# Shaping a minibinder for an RNase H domain

A phenylalanine near the end of a strand, beside a helix, sits at the heart of this binding site. It belongs to our target, an RNase H type-1 domain-containing protein from unclassified candidate division Zixibacteria.

Target sequence: MECFFTSFIREKVSEDGKNALISFTIPDHGIVFRASFKGTVKEVEYAALLALLEFVELNPQLFKNKTLEIYSDSFTLVNQVNRRMYCSKDLEPFRNMALLMQKKIPYSLNLIPVTDNPAMQAIGIANA

Starting minibinder, 65 residues: MSKKIKITYRRKKLKSGSSKWKVDFELDGYTFSFEVIDISLKDIKKLAKKVAKAFEELIEFFKKN

Backbone model:
Amino acid sequence: MECFFTSFIREKVSEDGKNALISFTIPDHGIVFRASFKGTVKEVEYAALLALLEFVELNPQLFKNKTLEIYSDSFTLVNQVNRRMYCSKDLEPFRNMALLMQKKIPYSLNLIPVTDNPAMQAIGIANA
Amino acid sequence: MSKKIKITYRRKKLKSGSSKWKVDFELDGYTFSFEVIDISLKDIKKLAKKVAKAFEELIEFFKKN
Repeated sequence: MECFFTSFIREKVSEDGKNALISFTIPDHGIVFRASFKGTVKEVEYAALLALLEFVELNPQLFKNKTLEIYSDSFTLVNQVNRRMYCSKDLEPFRNMALLMQKKIPYSLNLIPVTDNPAMQAIGIANA
Repeated sequence: MSKKIKITYRRKKLKSGSSKWKVDFELDGYTFSFEVIDISLKDIKKLAKKVAKAFEELIEFFKKN
């Protein structure tokens, strides 16, 4: 089952941090999630992943007996979660949670171009 | 509905004959939305509560770290 997530920074760094949007999509269920979120660029990327994983955990009937193929347009996040890149101390709690949740939710995490990411399109789509 | 969460439901019929639900949430100054296809009114309300709970837990996790 394919799942996609991304984040988008609406403003440059300010005193209050960055205002961002996060999204995930699960096309097989016609699922789209969007949220406002505040944090650093790297934090909001992890927030999108963890929002997806938490949703999956709370809805086992939708995902039972399925392996998730999760796609991200973040090179750094993908390689940090897959243990191919150093993860800083400030991001470790988020990376470690994604790995902890992987023990309950069988998933792979894969890189895609941002132009191919349906979750980025969901951020840019006007409400109908 | 949660004391802290405002939830608004909208239903739209697609050309395929399927129904699309859009659910808008307001929680503690955060705004978020969720869309899903081919779900009953009863089931969308259950799903909406789970989505709100998931996002609330996400916010708390990031506040602690």

That phenylalanine is target F37. The binder's third strand pairs with target residues 32 to 36, while its helix lies across F37 and the neighbouring target helices. All structures and binding effects here are computed by a model, not measured.

Each candidate makes substitutions in the reference, the best binder so far, and they carry forward only if predicted binding improves. Watch the chains: both start with F55, E57 and L58.

## 1. E35->I/K50->Y

The E35->I/K50->Y variant looks, in the model, like a much worse binder than the reference. Binder I35 keeps the backbone pairing with target V32, but cannot form glutamate's salt bridge to target R34. On the helix, binder Y50 rests against target L58, whereas lysine hydrogen-bonds to its backbone. Either lost polar interaction could contribute.

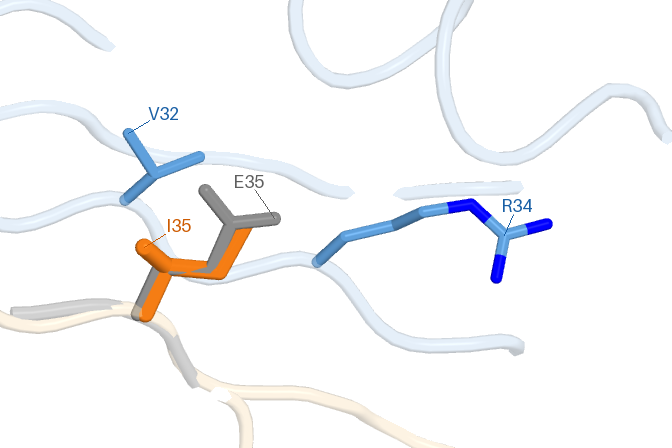
E35->I near target V32 and R34, with the old side chain gray, the new one orange and target residues blue. These views use one predicted model apiece and draw its polar contacts as dashes; only those that persist from model to model count as bonds in the text.

## 2. V36->H/K63->E

With V36->H/K63->E, the binder is expected to bind about as tightly. Binder H36 leans on target I31, as valine does, and position 63 makes no lasting contact with either charge. Both changes seem tolerated, but neither is kept.

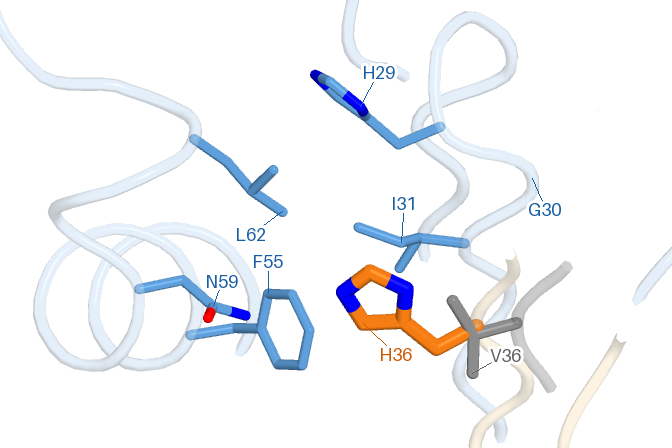
V36->H near target H29, G30 and I31.

## 3. L47->F/A54->L

The L47->F/A54->L form is predicted to grip the target far less tightly. Binder F47 still meets target F55 and now reaches N59, while binder L54 stays against target E54. However, binder I37, F55 and L58 each lose a contact, suggesting that the added bulk disturbs how the binder sits.

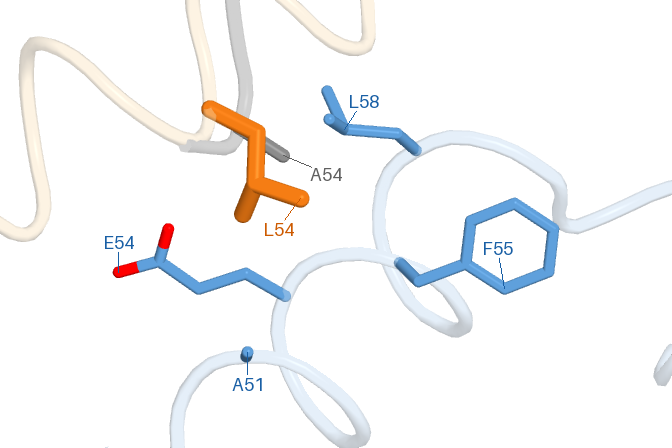
A54->L near target A51, E54, F55 and L58.

## 4. K50->F/L58->Q

With K50->F/L58->Q in place, the binder appears to fall far short of the reference in predicted binding. The model cannot place it reliably, so the new contacts are unknown. In the reference, binder L58 nestles among target F37, A47, L50 and A51, a greasy pocket probably ill-suited to glutamine. Phenylalanine at binder position 50 also lacks lysine's hydrogen-bond donor.

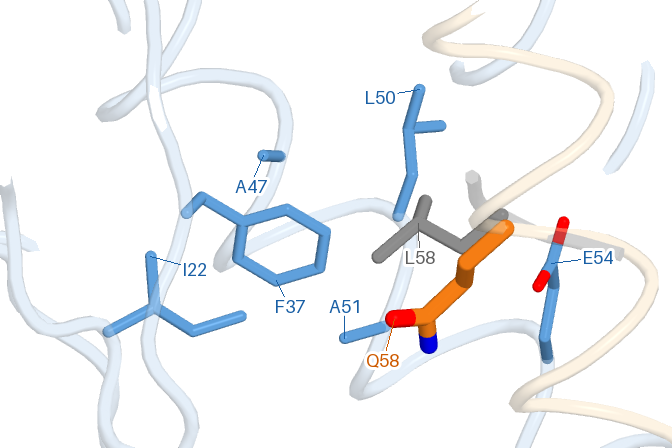
L58->Q near target F37, A47, L50 and A51.

## 5. V51->E/F55->S

The V51->E/F55->S variant looks neither better nor worse than the reference in predicted binding. Binder E51 keeps valine's contact with target F33 but loses target F55. Binder S55 gives up phenylalanine's packing against target F33, A35 and F37. Binder Y30 and K50 each gain a contact, but it is unclear why losing so much hydrophobic surface costs so little.

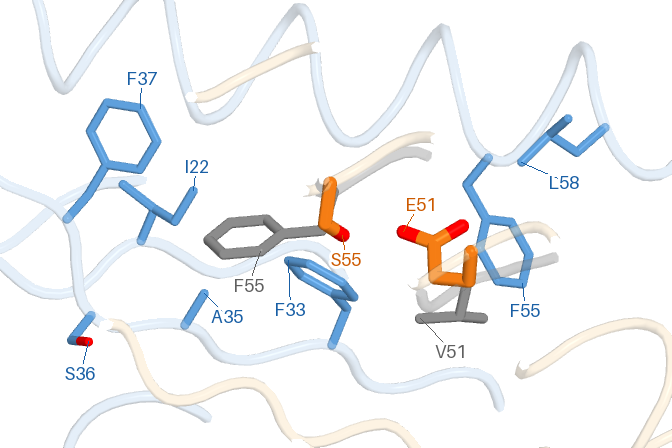
V51->E/F55->S near target F33, A35, F37 and F55.

## 6. V36->I/K53->I

With V36->I/K53->I, the binder is expected to bind more tightly, and this becomes the reference. Binder I36 offers target I31 a slightly larger hydrophobic partner while remaining beta-branched, which suits a strand. Position 53 has no persistent target contact before or after, and binder K50 trades its hydrogen bond to target L58 for packing. These contacts do not reveal which substitution helps.

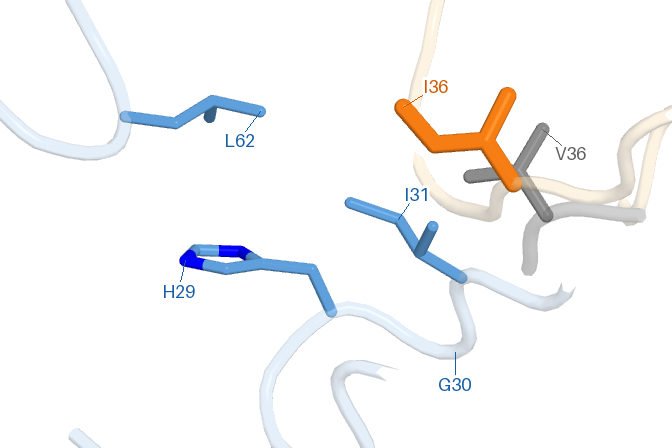
V36->I near target H29, G30 and I31.

## 7. Y30->W/V51->A

The Y30->W/V51->A form is predicted to hold the target less tightly. Binder W30 reaches target F37, where tyrosine only grazes target S36. Meanwhile binder A51 loses valine's contact with target F55 and merely brushes target L58. The shorter side chain may leave a gap, though tryptophan could carry its own cost.

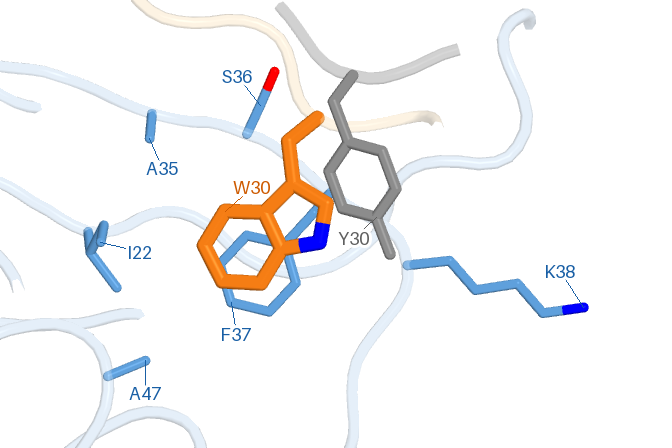
Y30->W near target S36, F37 and K38.

## 8. E35->D/F61->M

With E35->D/F61->M in place, the modelled binder appears to underperform the reference. Binder D35 keeps the negative charge but, one carbon shorter, loses the salt bridge to target R34. Binder F61 spans target L50, P93, F94 and M97, whereas methionine meets only F94. Both losses plausibly matter.

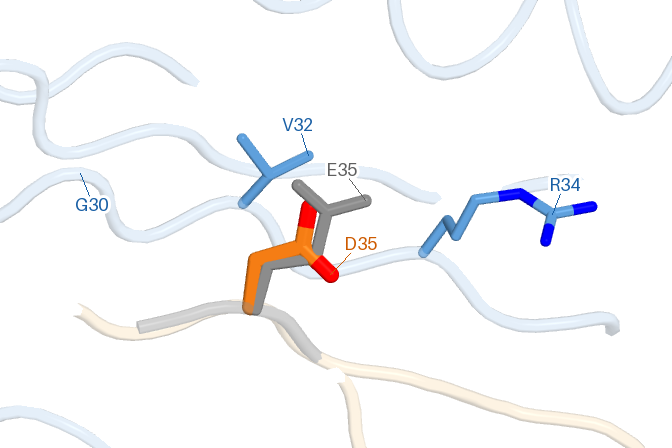
E35->D near target V32 and R34.

## 9. I59->M/F61->M

The I59->M/F61->M variant looks like a weaker binder in the prediction. Binder position 59 only skims target F37 with either side chain. Binder M61 touches target F94 and M97 but misses L50 and P93. Both candidates with M61 fare worse, suggesting that a flat ring covers this patch better than a flexible chain, although neither tests it alone.

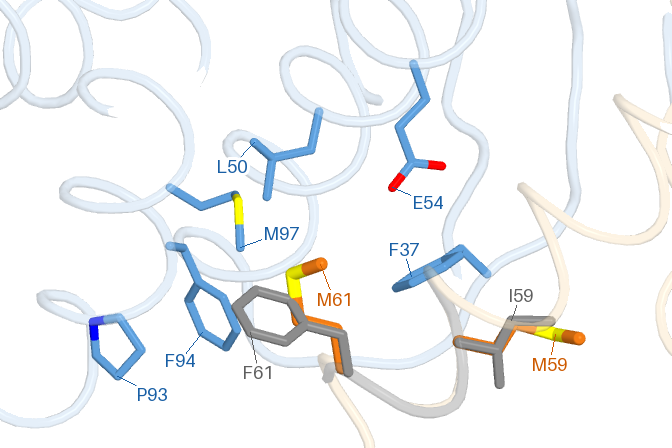
F61->M/I59->M near target F37, L50, P93, F94 and M97.

## 10. I37->S/L47->M

With I37->S/L47->M, the binder is expected to bind less tightly. In the reference, binder I37 lies against target H29 and G30 and pairs with the H29 backbone; serine retains only a glancing touch. Binder M47 engages target F55 more than leucine does, but binder F34 loses that same partner. A frayed end to the strand pairing may explain the decline.

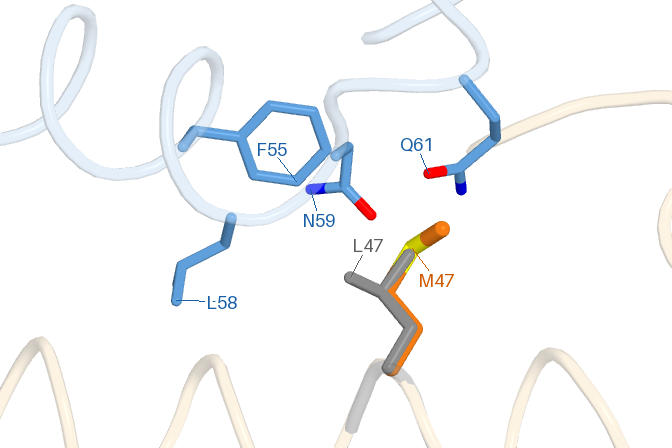
L47->M near target F55, L58 and N59.

## 11. T31->S/F62->Y

The T31->S/F62->Y form has a looser predicted grip on the target. Binder S31 keeps the backbone pairing with target S36 but loses threonine's other hydrogen bonds to it. Binder Y62 adds hydrogen bonds to the backbone of target E43 and A47, yet loses contact with Y46 and L50. A hydroxyl in this largely hydrophobic pocket may not repay the packing it displaces.

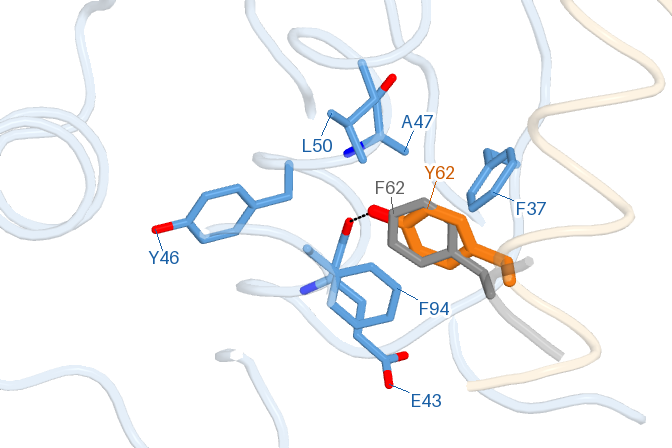
F62->Y near target F37, E43, Y46, A47, L50 and F94.

## 12. S33->V/E57->R

With S33->V/E57->R in place, the binder appears to outbind the reference in the model, and replaces it. Binder V33 preserves the backbone pairing with target R34 and adds side-chain packing against it. Binder E57 has no stable contact in the outgoing reference, whereas arginine forms salt bridges with target E54 and E57 and lies against target L58. Matching this acidic patch is a plausible benefit, though valine may share the credit.

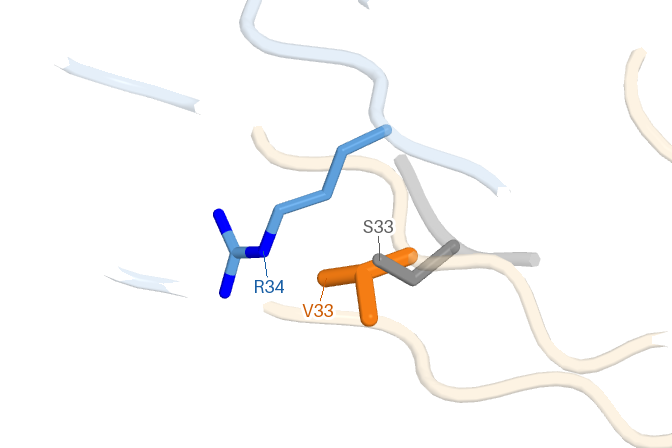
S33->V beside target R34.

## 13. V51->L/F55->L

The V51->L/F55->L variant looks like a far poorer binder in the calculation. Binder L51 keeps both of valine's partners, target F33 and F55. Binder L55 retains target F33 but loses A35 and F37, and binder E35 loses its salt bridge. Candidate 5 tolerates serine at 55, on an earlier reference, so the missing ring is an incomplete explanation. The two leucines may instead shift the helix against the sheet.

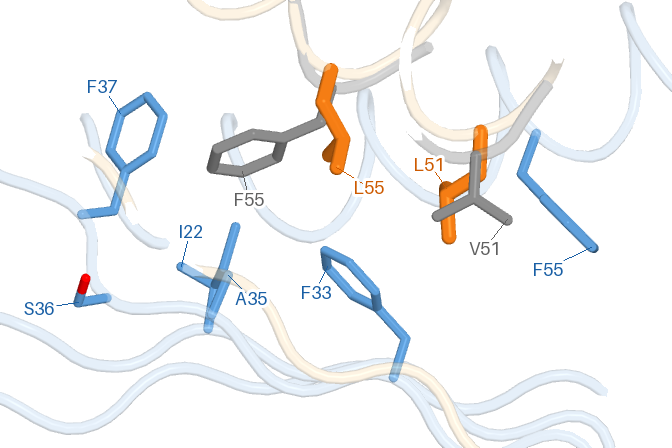
F55->L/V51->L near target F33, A35, F37 and F55.

## 14. K3->R/F34->L

With K3->R/F34->L, the binder is expected to bind more weakly. Binder position 3 stays out of the interface. Binder F34 fits against target I31, F33 and F55, whereas leucine makes only faint contacts, and binder K50 and V51 also lose packing. The lost ring is the likelier cause.

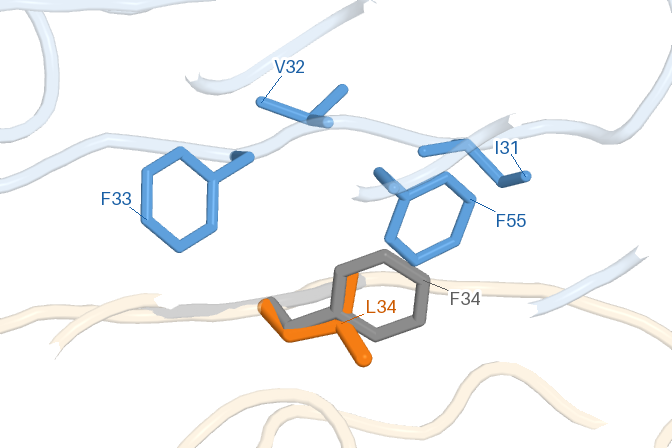
F34->L near target I31, V32, F33 and F55.

## 15. Y30->W/V51->A

On the current reference, the Y30->W/V51->A form is predicted to grip far less tightly. Binder W30 has the same partners as tyrosine, target K18 and F37. Binder A51 keeps target F55 but loses F33, while binder T31 and I37 each lose an interaction along the strand. As in candidate 7, alanine may underfill its space.

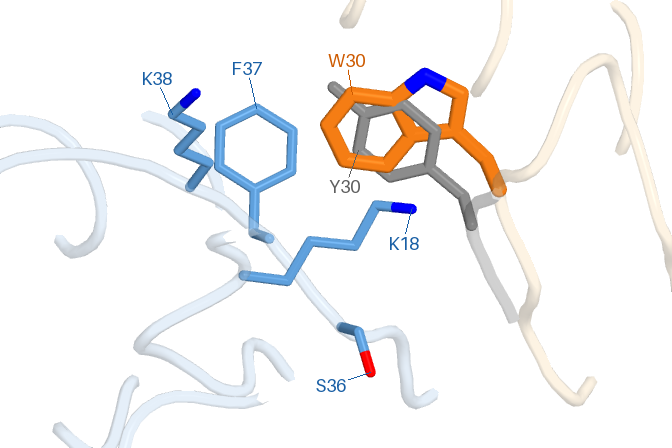
Y30->W near target K18, S36, F37 and K38.

## 16. T31->P/L47->E

With T31->P/L47->E in place, the binder appears to trail the reference in predicted binding. Binder P31 still pairs with target S36 and presses against it, but loses one hydrogen bond, consistent with proline's missing backbone NH. Binder E47 exchanges packing on target F55 for a hydrogen bond to N59. The salt bridge from binder E35 also disappears, so several causes are possible.

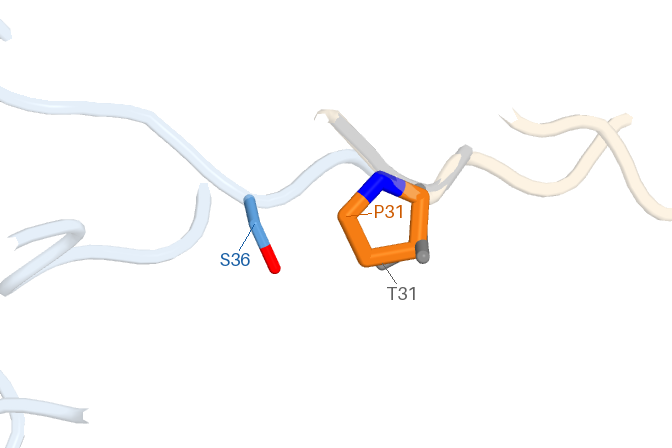
T31->P beside target S36.

## 17. T31->P/V51->A

The T31->P/V51->A variant looks, by prediction, like a much weaker binder. Binder P31 again forfeits a hydrogen bond to target S36, and binder A51 again loses target F33. Weakening the strand pairing and helix packing together may account for the large drop.

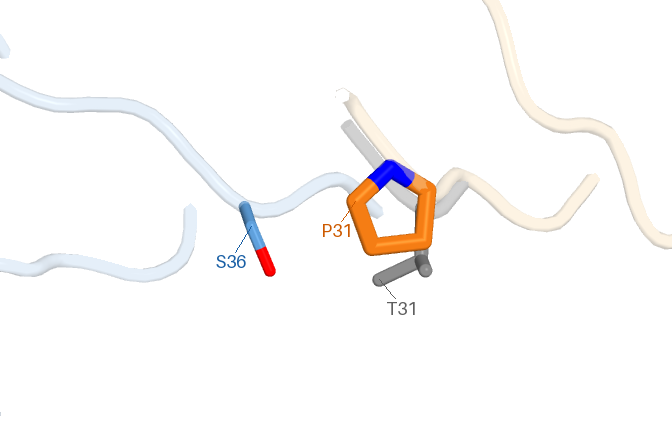
T31->P next to target S36.

## What the target favors

The best design overall is candidate 12, carrying S33->V/V36->I/K53->I/E57->R. It is predicted to bind far better than the start, and its interface is modelled with confidence.

Final sequence: MSKKIKITYRRKKLKSGSSKWKVDFELDGYTFVFEIIDISLKDIKKLAKKVAIAFERLIEFFKKN

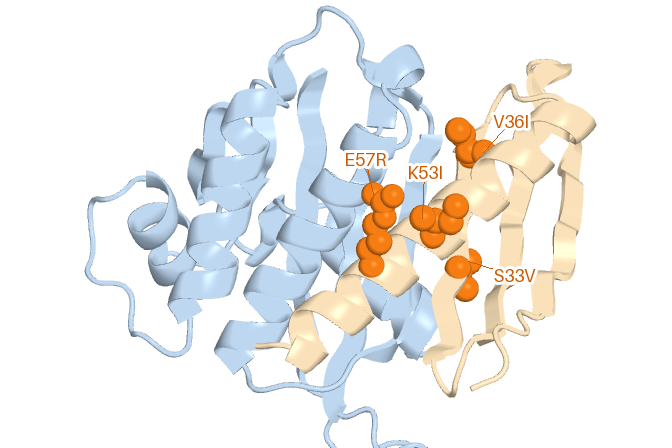
The final complex, with the target pale blue, the binder pale orange and side chains that differ from the start as orange spheres.

Since substitutions come in pairs, preferences at single positions are inferences. The predictions favor a binder strand paired with the target from H29 to S36. Along it, binder T31 supplies hydrogen bonds, the branched V33, I36 and I37 supply packing, F34 supplies an aromatic ring, and E35 is long enough to reach target R34.

On the binder helix, they favor L58 and F62 in the hydrophobic pocket beside target F37, and F61 over target P93, F94 and M97. Positive charge suits position 57, facing target E54 and E57. Binder K50 and I53 lie against target L58 in the final model. V51 and F55 cover target F33, though candidate 5 shows that this pair is not the only workable one.

The predictions discourage proline or serine at binder position 31, serine at 37, and shortening the side chain at 34 or 35. On the helix, they disfavor extra bulk at 47 and 54 together, aromatics at 50, alanine at 51, paired leucines at 51 and 55, methionine at 61, and polar groups at 58 or 62.